Q: The target is a DUF4279 domain-containing protein from Planctomycetia: MESSYANTDFDLRSSKPFDVLNAELSDACCILHYAESKDGTWSASYEADRLNDSATNDILAFIGVLDRLTEVAKQQLIECTTRDFNVGVNCWDTWGYNIGLSASTVSAVANVGCSISFTLYPMREPDGTPKIDEDGG

The starting nanobody, numbered sequentially along its chain, is: QVQLVQSGGGLVQAGGSLRLSCAASVRIPRTIIMGWYRQAPGKQRELVADITYDGSTNYADSGKGRFTISRDNAKNTVYLQMNRLKPEDTAVYYCHAIREIGHGIEAWGQGTQVTVSS

In silico complex, binder last:
């Protein structure tokens, strides 16, 4: 099995609600969640509205949305404690999996005050058996 | 966040056809797999078919060759076309959406009765 790009989520955390930002992001992107945690912090996650084949393309799509936010939404974005592009990789039997971001992409992320992180999804159990897509629930 | 609203179903004679529809309340992320399950009285809920964003399909043996799953991503809707229906297909049919990476999502439609008379 070959390792592959899975997705990029845009993740937000804040000490207070960001309803205007959430409404604008939900209109332009696919909302995954927007909720208050037990400790009073607010979090949300979004996926880009269109299928993209790379982290760069998903990130640039999000940056386009962020550039078009209203002033109120931009203020709510600045107030978030986490503003992160989380890049997911499905990890299989590949010798190595190279996922790169150009200097211009990294610069664009920094210019909007966001970070980049990676989640590596192991597709095999520790005993080497593949994880089965089991919907036996 | 994701809510699924089903339509279609009803009573049909053996050999007939029905089309089930399931519309999502928000745009469906590409990482969500959509599908149909069914549950006959006294039986466990079983997969009928599922479909990925890019159109890859998987069918259970019971409906293979007779049932077709499709999706219209612009309408946030998934369909199950059921042809050559048999009395054994009588069940409540449930739309299903699942995301198993990042922030997990699982949602079920309200269910629709399909009854096939002999």
């Amino acid at each position: 099995m070959e390792s592959s790009y899975a997705n990029t989520d845009f993740d937000l955390r804040s000490s207070k609600p960001f309803d205007v930002l959430n409404a604008e992001l939900s209109d332009a992107c696919c909302i995954l969640h927007y909720a208050e945690s037990k400790d009073g912090t607010w979090s949300a996650s979004y996926e880009a509205d269109r299928l993209n084949d790379s982290a760069t393309n998903d990130i640039l799509a999000f940056i386009g949305v962020l550039d078009r936010l209203t002033e109120v939404a931009k203020q709510q974005l600045i107030e978030c404690t986490t503003r992160d592009f989380n890049v997911g990789v499905n990890c299989w039997d590949t010798w190595g999996y190279n996922i790169g971001l150009s200097a211009s992409t990294v610069s664009a992320v920094a210019n909007v005050g966001c970070s980049i992180s990676f989640t590596l999804y192991p597709m095999r159990e520790p005993d080497g058996t593949p994880k089965i897509d089991e919907d036996g629930g | 966040q994701v809510q699924l609203v089903q339509s279609g179903g009803g009573l049909v004679q053996a050999g007939g056809s029905l089309r089930l529809s399931c519309a999502a309340s928000v745009r469906i992320p590409r990482t969500i797999i959509m599908g149909w399950y069914r549950q006959a009285p006294g039986k466990q809920r079983e997969l009928v078919a599922d479909i990925t964003y890019d159109g890859s399909t998987n069918y259970a043996d019971s409906g293979k060759g007779r049932f077709t799953i499709s999706r219209d991503n612009a309408k946030n809707t998934v369909y199950l076309q059921m042809n050559r229906l048999k009395p054994e297909d009588t069940a409540v049919y449930y739309c299903h959406a699942i995301r198993e990476i990042g922030h997990g999502i699982e949602a079920w439609g309200q269910g629709t009765q399909v009854t096939v008379s002999s």

A: All structures and binding effects here, however plausible, are computed rather than measured.

Q: Round one changes the binder's Ile32 to Leu and His103 to Tyr. What is the expected affinity change?

A: An increase. In CDR3, His103 packs against the target's Leu32 and His33 and hydrogen-bonds to the latter. Tyrosine gives up that bond but keeps the packing, and binder Ile101 gains contact with target Ala6. A larger ring may suit this surface, though position 32 in CDR1, which has no steady contact either way, could help indirectly. Both mutations carry forward.

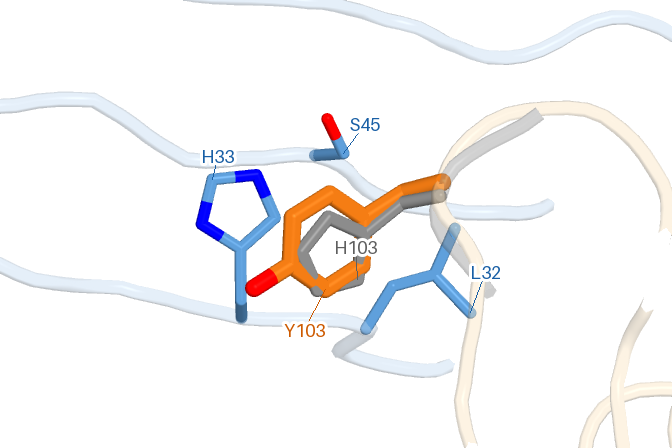
His103 to Tyr beside target Leu32, His33 and Ser45, with the old side chain gray, the new one orange and target residues blue. In every panel, a dashed line is a polar contact in that particular model; the text goes by what most predictions agree on, which may be fewer bonds.

Q: Consider Arg30 to Ser with Gly102 to Val. Does that raise, lower or preserve predicted binding?

A: It lowers it sharply, leaving no reliable pose. Arg30 in CDR1 hydrogen-bonds to the target's backbone at Ala6 and Asn52, lies against Leu51, and bonds to Glu47 through its own backbone. Serine probably lacks that reach. Valine may also strain the CDR3 backbone where Gly102 bonds to target Tyr121. Both mutations are dropped.

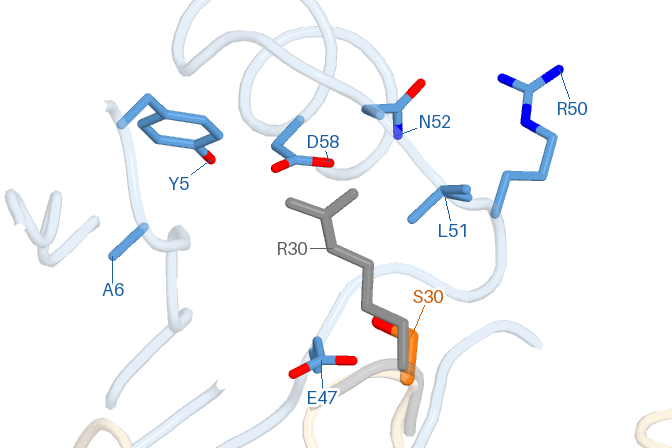
Arg30 to Ser, overlaid on the earlier pose, near target Ala6, Glu47, Leu51 and Asn52.

Q: True or false: with Glu100 to Thr and Tyr103 to Arg, predicted binding falls below that of the best design so far.

A: True, it is expected to bind less well. Glu100 only grazes target Gly137, and threonine finds no steady partner. Arg103 packs on target Leu32, His33 and Ser45 and hydrogen-bonds to His33, while binder Ile101 loses target Ala6. The contacts don't clearly explain the decline, though a flexible, charged chain may fit less well than a ring.

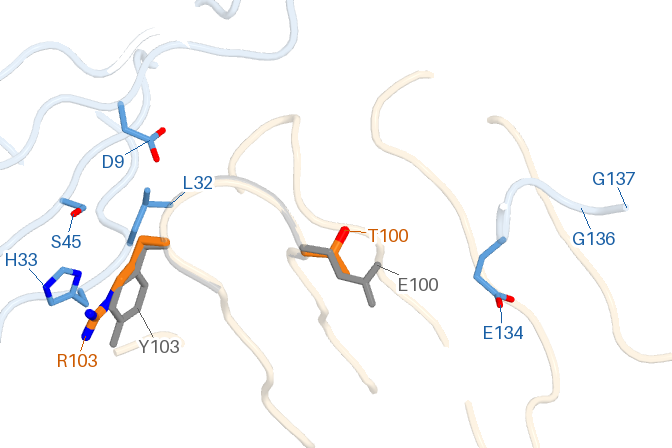
Tyr103 to Arg and Glu100 to Thr, with target Leu32, His33, Ser45 and Gly137.

Q: I need a binder predicted to be at least as good as the best design so far. Does Arg27 to Leu with Ile28 to Trp clear that bar?

A: No, it falls far short, with no dependable pose. Arg27 forms a salt bridge with target Asp49 and hydrogen-bonds to the backbone of Ser26 and Asp27, at a helix end. Leucine's side chain can do neither. Ile28 just brushes target Cys30, and tryptophan's bulk could be a separate problem.

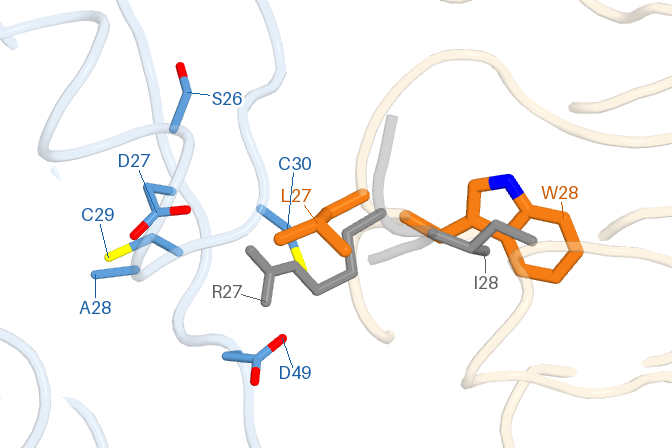
Arg27 to Leu and Ile28 to Trp, overlaid on the earlier pose, near target Ser26, Asp27, Cys30 and Asp49.

Q: What affinity change is expected from Thr31 to Asp with Ile101 to Leu?

A: A large decrease, and the placement becomes uncertain. Thr31 packs against and hydrogen-bonds to target Glu47, so aspartate would put one negative charge beside another. Leucine also reshapes the side chain resting on target Ala6, Asn7 and Tyr121. Repulsion is a plausible cause, but this pair doesn't isolate it.

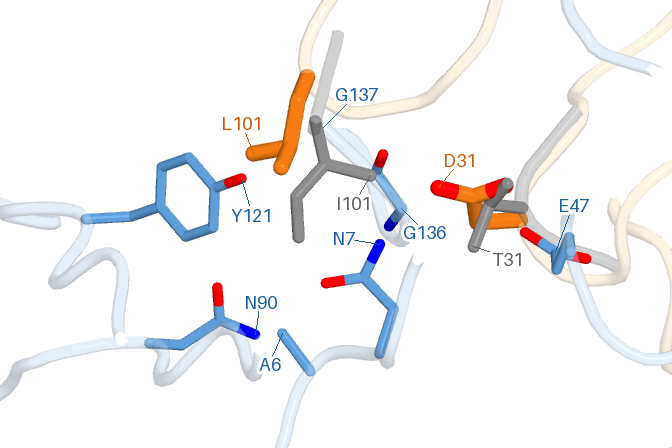
Ile101 to Leu and Thr31 to Asp, overlaid on the earlier pose, near target Ala6, Asn7, Glu47 and Tyr121.

Q: Do Arg99 to Lys and Ile101 to Met together raise, lower or preserve predicted binding?

A: They lower it greatly, and no convincing pose emerges. Arg99 in CDR3 forms salt bridges with both Asp9 and Glu47 of the target and packs on its Leu32. Lysine keeps the charge but lacks the broad guanidinium group that can span two carboxylates. Methionine, longer and more flexible than isoleucine, may also sit poorly against target Tyr121.

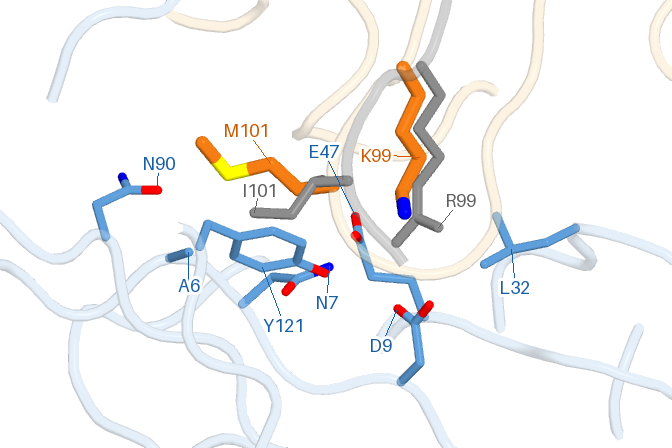
Ile101 to Met and Arg99 to Lys, with target Asn7, Asp9, Glu47 and Tyr121.

Q: True or false: Ile101 to Leu with Ile105 to Tyr is predicted to bind less well than the best design so far.

A: True. Leu101 keeps target Asn7 and Tyr121 but loses Ala6, while Tyr105 packs on target Leu32 as isoleucine does. Binder Arg30 gains target Asp49 and Arg50, but the framework's Gln1 loses target His33 and Tyr34. Since the pose survives with Leu101, Asp31 looks the likelier cause of round five's larger drop.

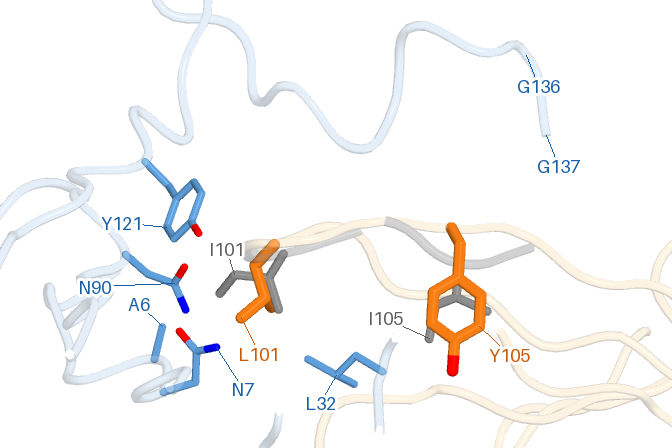
Ile101 to Leu and Ile105 to Tyr, with target Ala6, Asn7, Leu32 and Tyr121.

Q: Is Arg30 to Gly with Tyr103 to Met expected to at least match the best design so far?

A: No, it falls well short. Gly30 keeps the backbone bond to target Glu47, but the arginine's contacts with Ala6, Leu51 and Asn52 disappear. Met103 holds target His33 while letting go of Leu32, and binder Gln1 loses target His33. Both loops give up contacts, so both mutations may contribute.

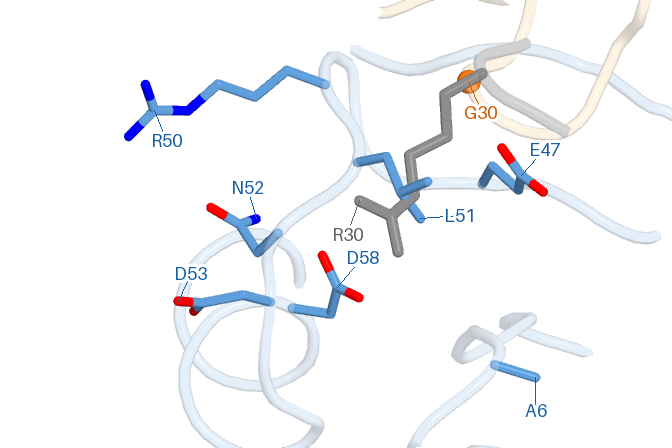
Arg30 to Gly, with target Ala6, Glu47, Leu51 and Asn52.

Q: How is affinity expected to change with Thr31 to Ile and Tyr103 to Asn?

A: It drops steeply, with no trustworthy pose. Isoleucine is branched like threonine but has no hydroxyl to offer target Glu47. Asparagine is small and polar, and would probably cover less of the target's Leu32 and His33 than tyrosine does.

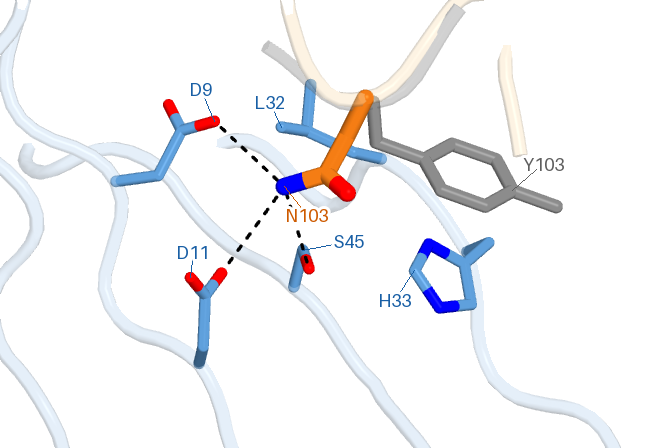
Tyr103 to Asn, with target Leu32, His33 and Ser45.

Q: Consider Arg27 to Leu with Pro29 to Tyr. Is predicted binding raised, lowered or preserved?

A: Lowered, by a wide margin, and the pose is unresolved. Leucine again removes the salt bridge to target Asp49. Pro29 nestles against target Cys30, Leu32 and Glu47, where tyrosine may be too large and would lose proline's backbone restraint. Both Leu27 variants fare badly, which suggests Arg27 matters, although each has a second mutation.

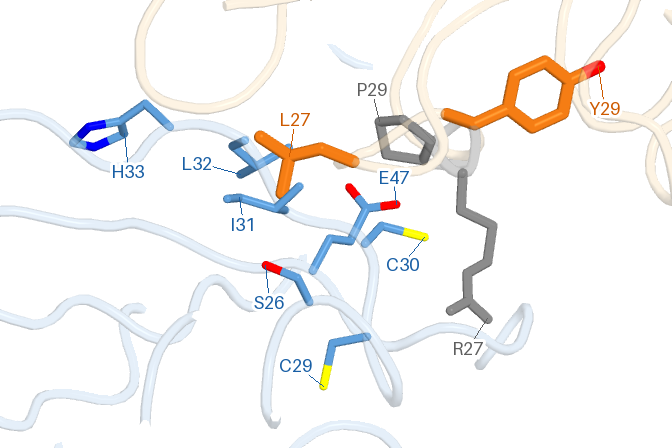
Arg27 to Leu and Pro29 to Tyr, overlaid on the earlier pose, near target Ser26, Cys30, Leu32 and Glu47.

Q: True or false: Thr31 to Gly with Tyr103 to Ile weakens predicted binding.

A: True, and severely, with no credible placement. Glycine removes the side chain that packs on and bonds to target Glu47. Isoleucine keeps position 103 hydrophobic but offers no flat ring to target Leu32 and His33. Aspartate, isoleucine and glycine at 31 all lack threonine's hydroxyl, a possible common thread.

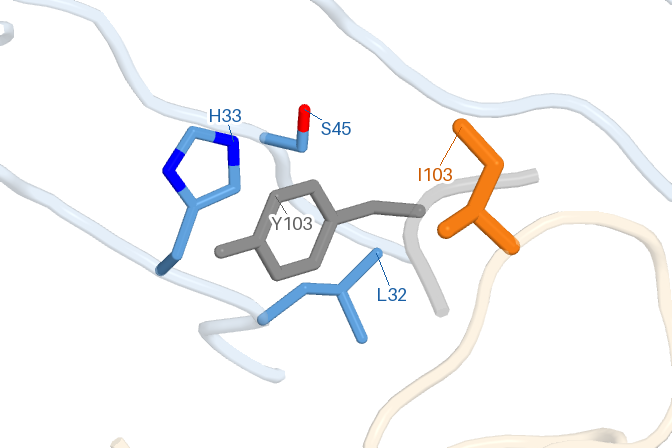
Tyr103 to Ile, overlaid on the earlier pose, near target Leu32, His33 and Ser45.

Q: Does Val26 to Arg with Ile101 to Thr meet the predicted standard of the best design so far?

A: No, it lands far below, and its pose is doubtful. Val26 in CDR1 makes a hydrophobic contact with target Ile31, which a long, charged arginine may suit poorly. Threonine keeps the branching at 101 but brings a polar group to the packing against target Ala6, Asn7 and Tyr121. Either could be responsible.

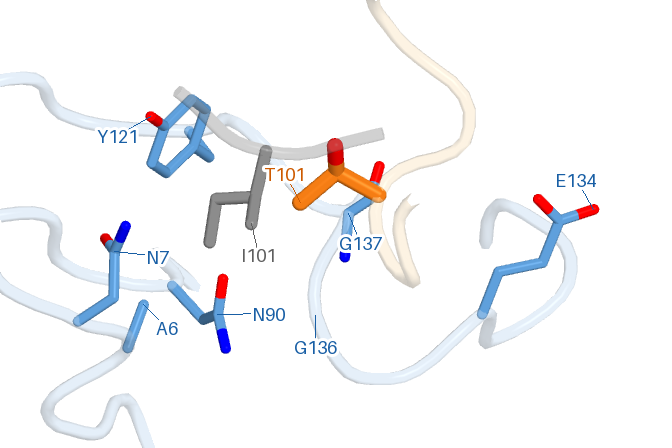
Ile101 to Thr, overlaid on the earlier pose, near target Ala6, Asn7 and Tyr121.

Q: What is the expected affinity change for Arg30 to Tyr with Ile101 to Pro?

A: A large decrease, without a well-defined pose. Tyrosine cannot easily reproduce arginine's hydrogen bonds to the target's backbone at Ala6 and Asn52. Proline restricts the CDR3 backbone just before Gly102, so it could disturb both that residue's bond to target Tyr121 and the packing at 101.

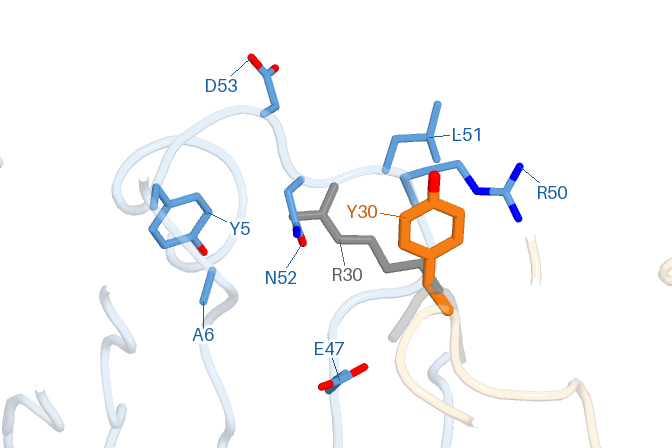
Arg30 to Tyr, with target Ala6, Glu47, Leu51 and Asn52.

Q: Consider Tyr53 to Ser with Tyr103 to Arg. Does predicted binding rise, fall or hold?

A: It falls a long way. Tyr53 in CDR2 rests on target Leu51, a contact serine loses. Unlike in round three, Arg103 leaves target Leu32 and His33 for salt bridges with Asp9 and Asp11 and a hydrogen bond to Asn86. Meanwhile binder Ile101 loses target Asn7, and Gly102 its bond to target Tyr121. The new charge pairs may pull CDR3 out of place.

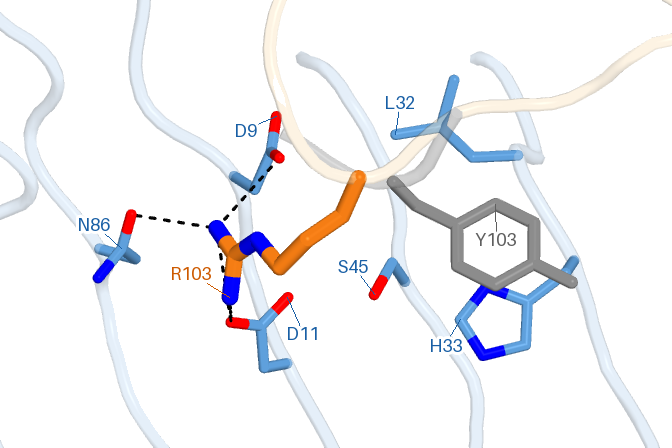
Tyr103 to Arg, with target Asp9, Asp11, Leu32, His33 and Asn86.

Q: True or false: with Glu100 to Arg and Ile101 to Val, predicted binding drops below that of the best design so far.

A: False; it is expected to bind better. Arg100 trades a faint contact with target Gly137 for faint ones with Tyr121 and Ile132. Val101 keeps target Asn7 and Tyr121, though not Ala6, and binder Tyr103 gains target Ser45. Valine preserves isoleucine's nonpolar, beta-branched character, and the charge reversal may suit this acidic target, but their effects can't be separated. Both carry forward.

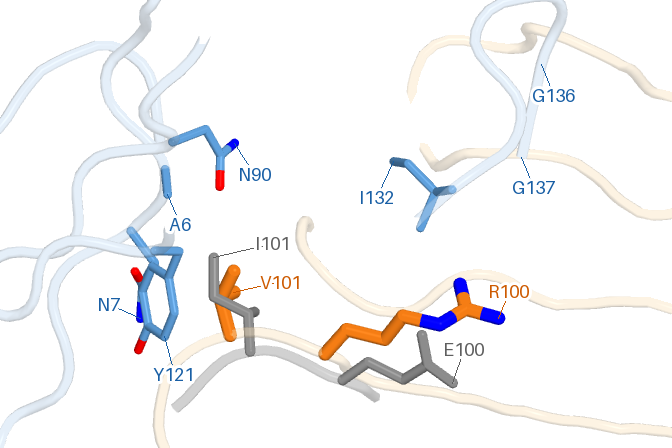
Ile101 to Val and Glu100 to Arg, with target Asn7, Tyr121, Ile132 and Gly137.

Q: Does Met34 to Leu with Gly104 to Pro reach the bar now set by the best design so far?

A: Yes, and it is predicted to surpass it. Neither position touches the target steadily, before or after, so contacts don't explain the gain. Proline might stiffen CDR3 in a useful shape, and leucine might improve the packing beneath CDR1. Both mutations are kept.

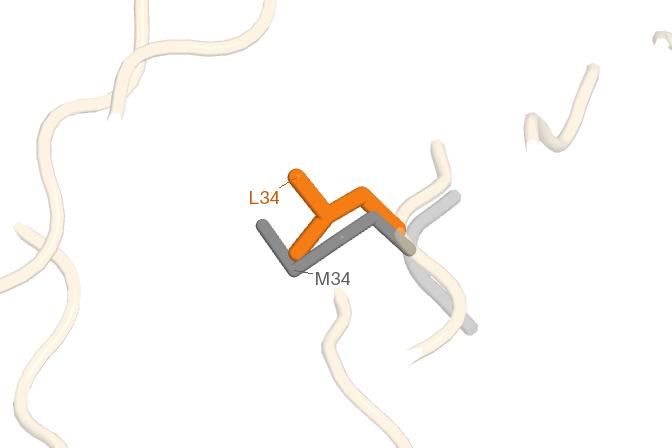
Met34 to Leu, with no target residue near enough to be drawn.

Q: What affinity change is expected from Arg30 to Tyr with Gly102 to Met?

A: A decrease. Both residues keep their backbone bonds, to target Glu47 and Tyr121 respectively. Tyr30 retains target Arg50 and Leu51 and swaps Asn52 for Asp49, while Met102 adds packing on target Asp9, Asn86, Gly88 and Tyr121. Other binder residues gain contacts too, but Arg27 loses its bond to target Ser26 and Val101 loses target Asn7. The added bulk may nudge both loops from their better fit.

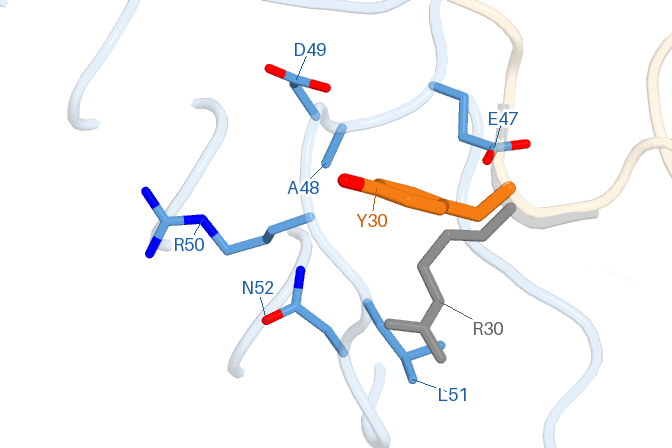
Arg30 to Tyr, with target Glu47, Asp49, Arg50, Leu51 and Asn52.

Q: Consider Ile28 to Val with Arg99 to Ala. Does that raise, lower or preserve predicted binding?

A: It lowers it greatly. Val28 skims target Cys30 just as isoleucine does, but Ala99 loses the salt bridges to target Asp9 and Glu47 and the packing on Leu32. The pose shifts, and despite some new CDR1 contacts, binder Thr31 loses its bond to target Glu47 and Arg27 its bond to target Ser26. Losing Arg99 is the likelier cause, consistent with the lysine variant.

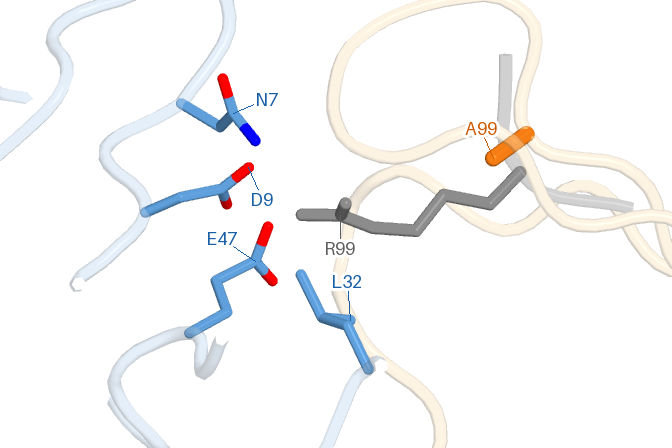
Arg99 to Ala, with target Asn7, Asp9, Leu32 and Glu47.

Q: Which design comes out best overall?

A: The one from round sixteen, carrying Ile32 to Leu, Met34 to Leu, Glu100 to Arg, Ile101 to Val, His103 to Tyr and Gly104 to Pro. It is predicted to bind far better than the start, with a confidently modelled interface in which Val101 also reaches target Ala6 and Tyr103's backbone bonds to target Asp9.

Its sequence is: QVQLVQSGGGLVQAGGSLRLSCAASVRIPRTLILGWYRQAPGKQRELVADITYDGSTNYADSGKGRFTISRDNAKNTVYLQMNRLKPEDTAVYYCHAIRRVGYPIEAWGQGTQVTVSS

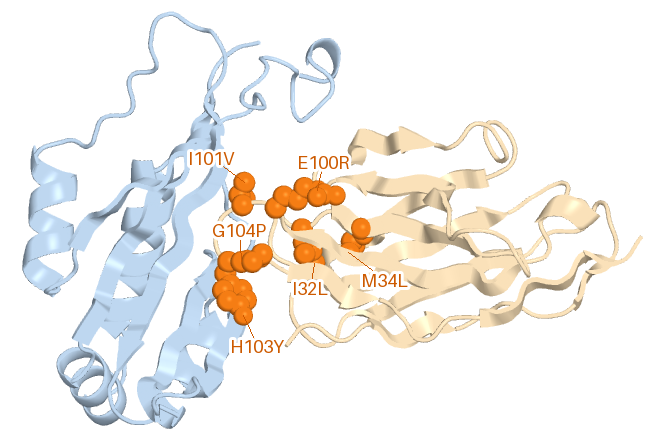
The whole final complex, with the target pale blue, the binder pale orange and side chains that differ from the start as orange spheres.

Q: What does this target want from a binder?

A: With the caution that every mutation is tested in a pair, the predictions favor CDR1 and CDR3 meeting the target's acidic residues with well-placed polar groups. That means Arg99 between target Asp9 and Glu47, Thr31's hydroxyl on target Glu47, and Arg27 at target Asp49 and the nearby helix end. Arg30 is favored along the target's loop from Arg50 to Asn52.

Around these, they favor close packing: Val26 on target Ile31, Pro29 and Ile105 on target Leu32, tyrosine at 103 against target Leu32 and His33, and valine or isoleucine at 101 beside Gly102, facing target Tyr121. Positions with little direct contact, namely 32, 34, 100 and 104, offer room for tuning.

They disfavor replacing the arginines at 27, 30 or 99, putting an acid beside target Glu47, adding bulk at 29 or 102, and giving up the aromatic ring at 103, even in exchange for new salt bridges.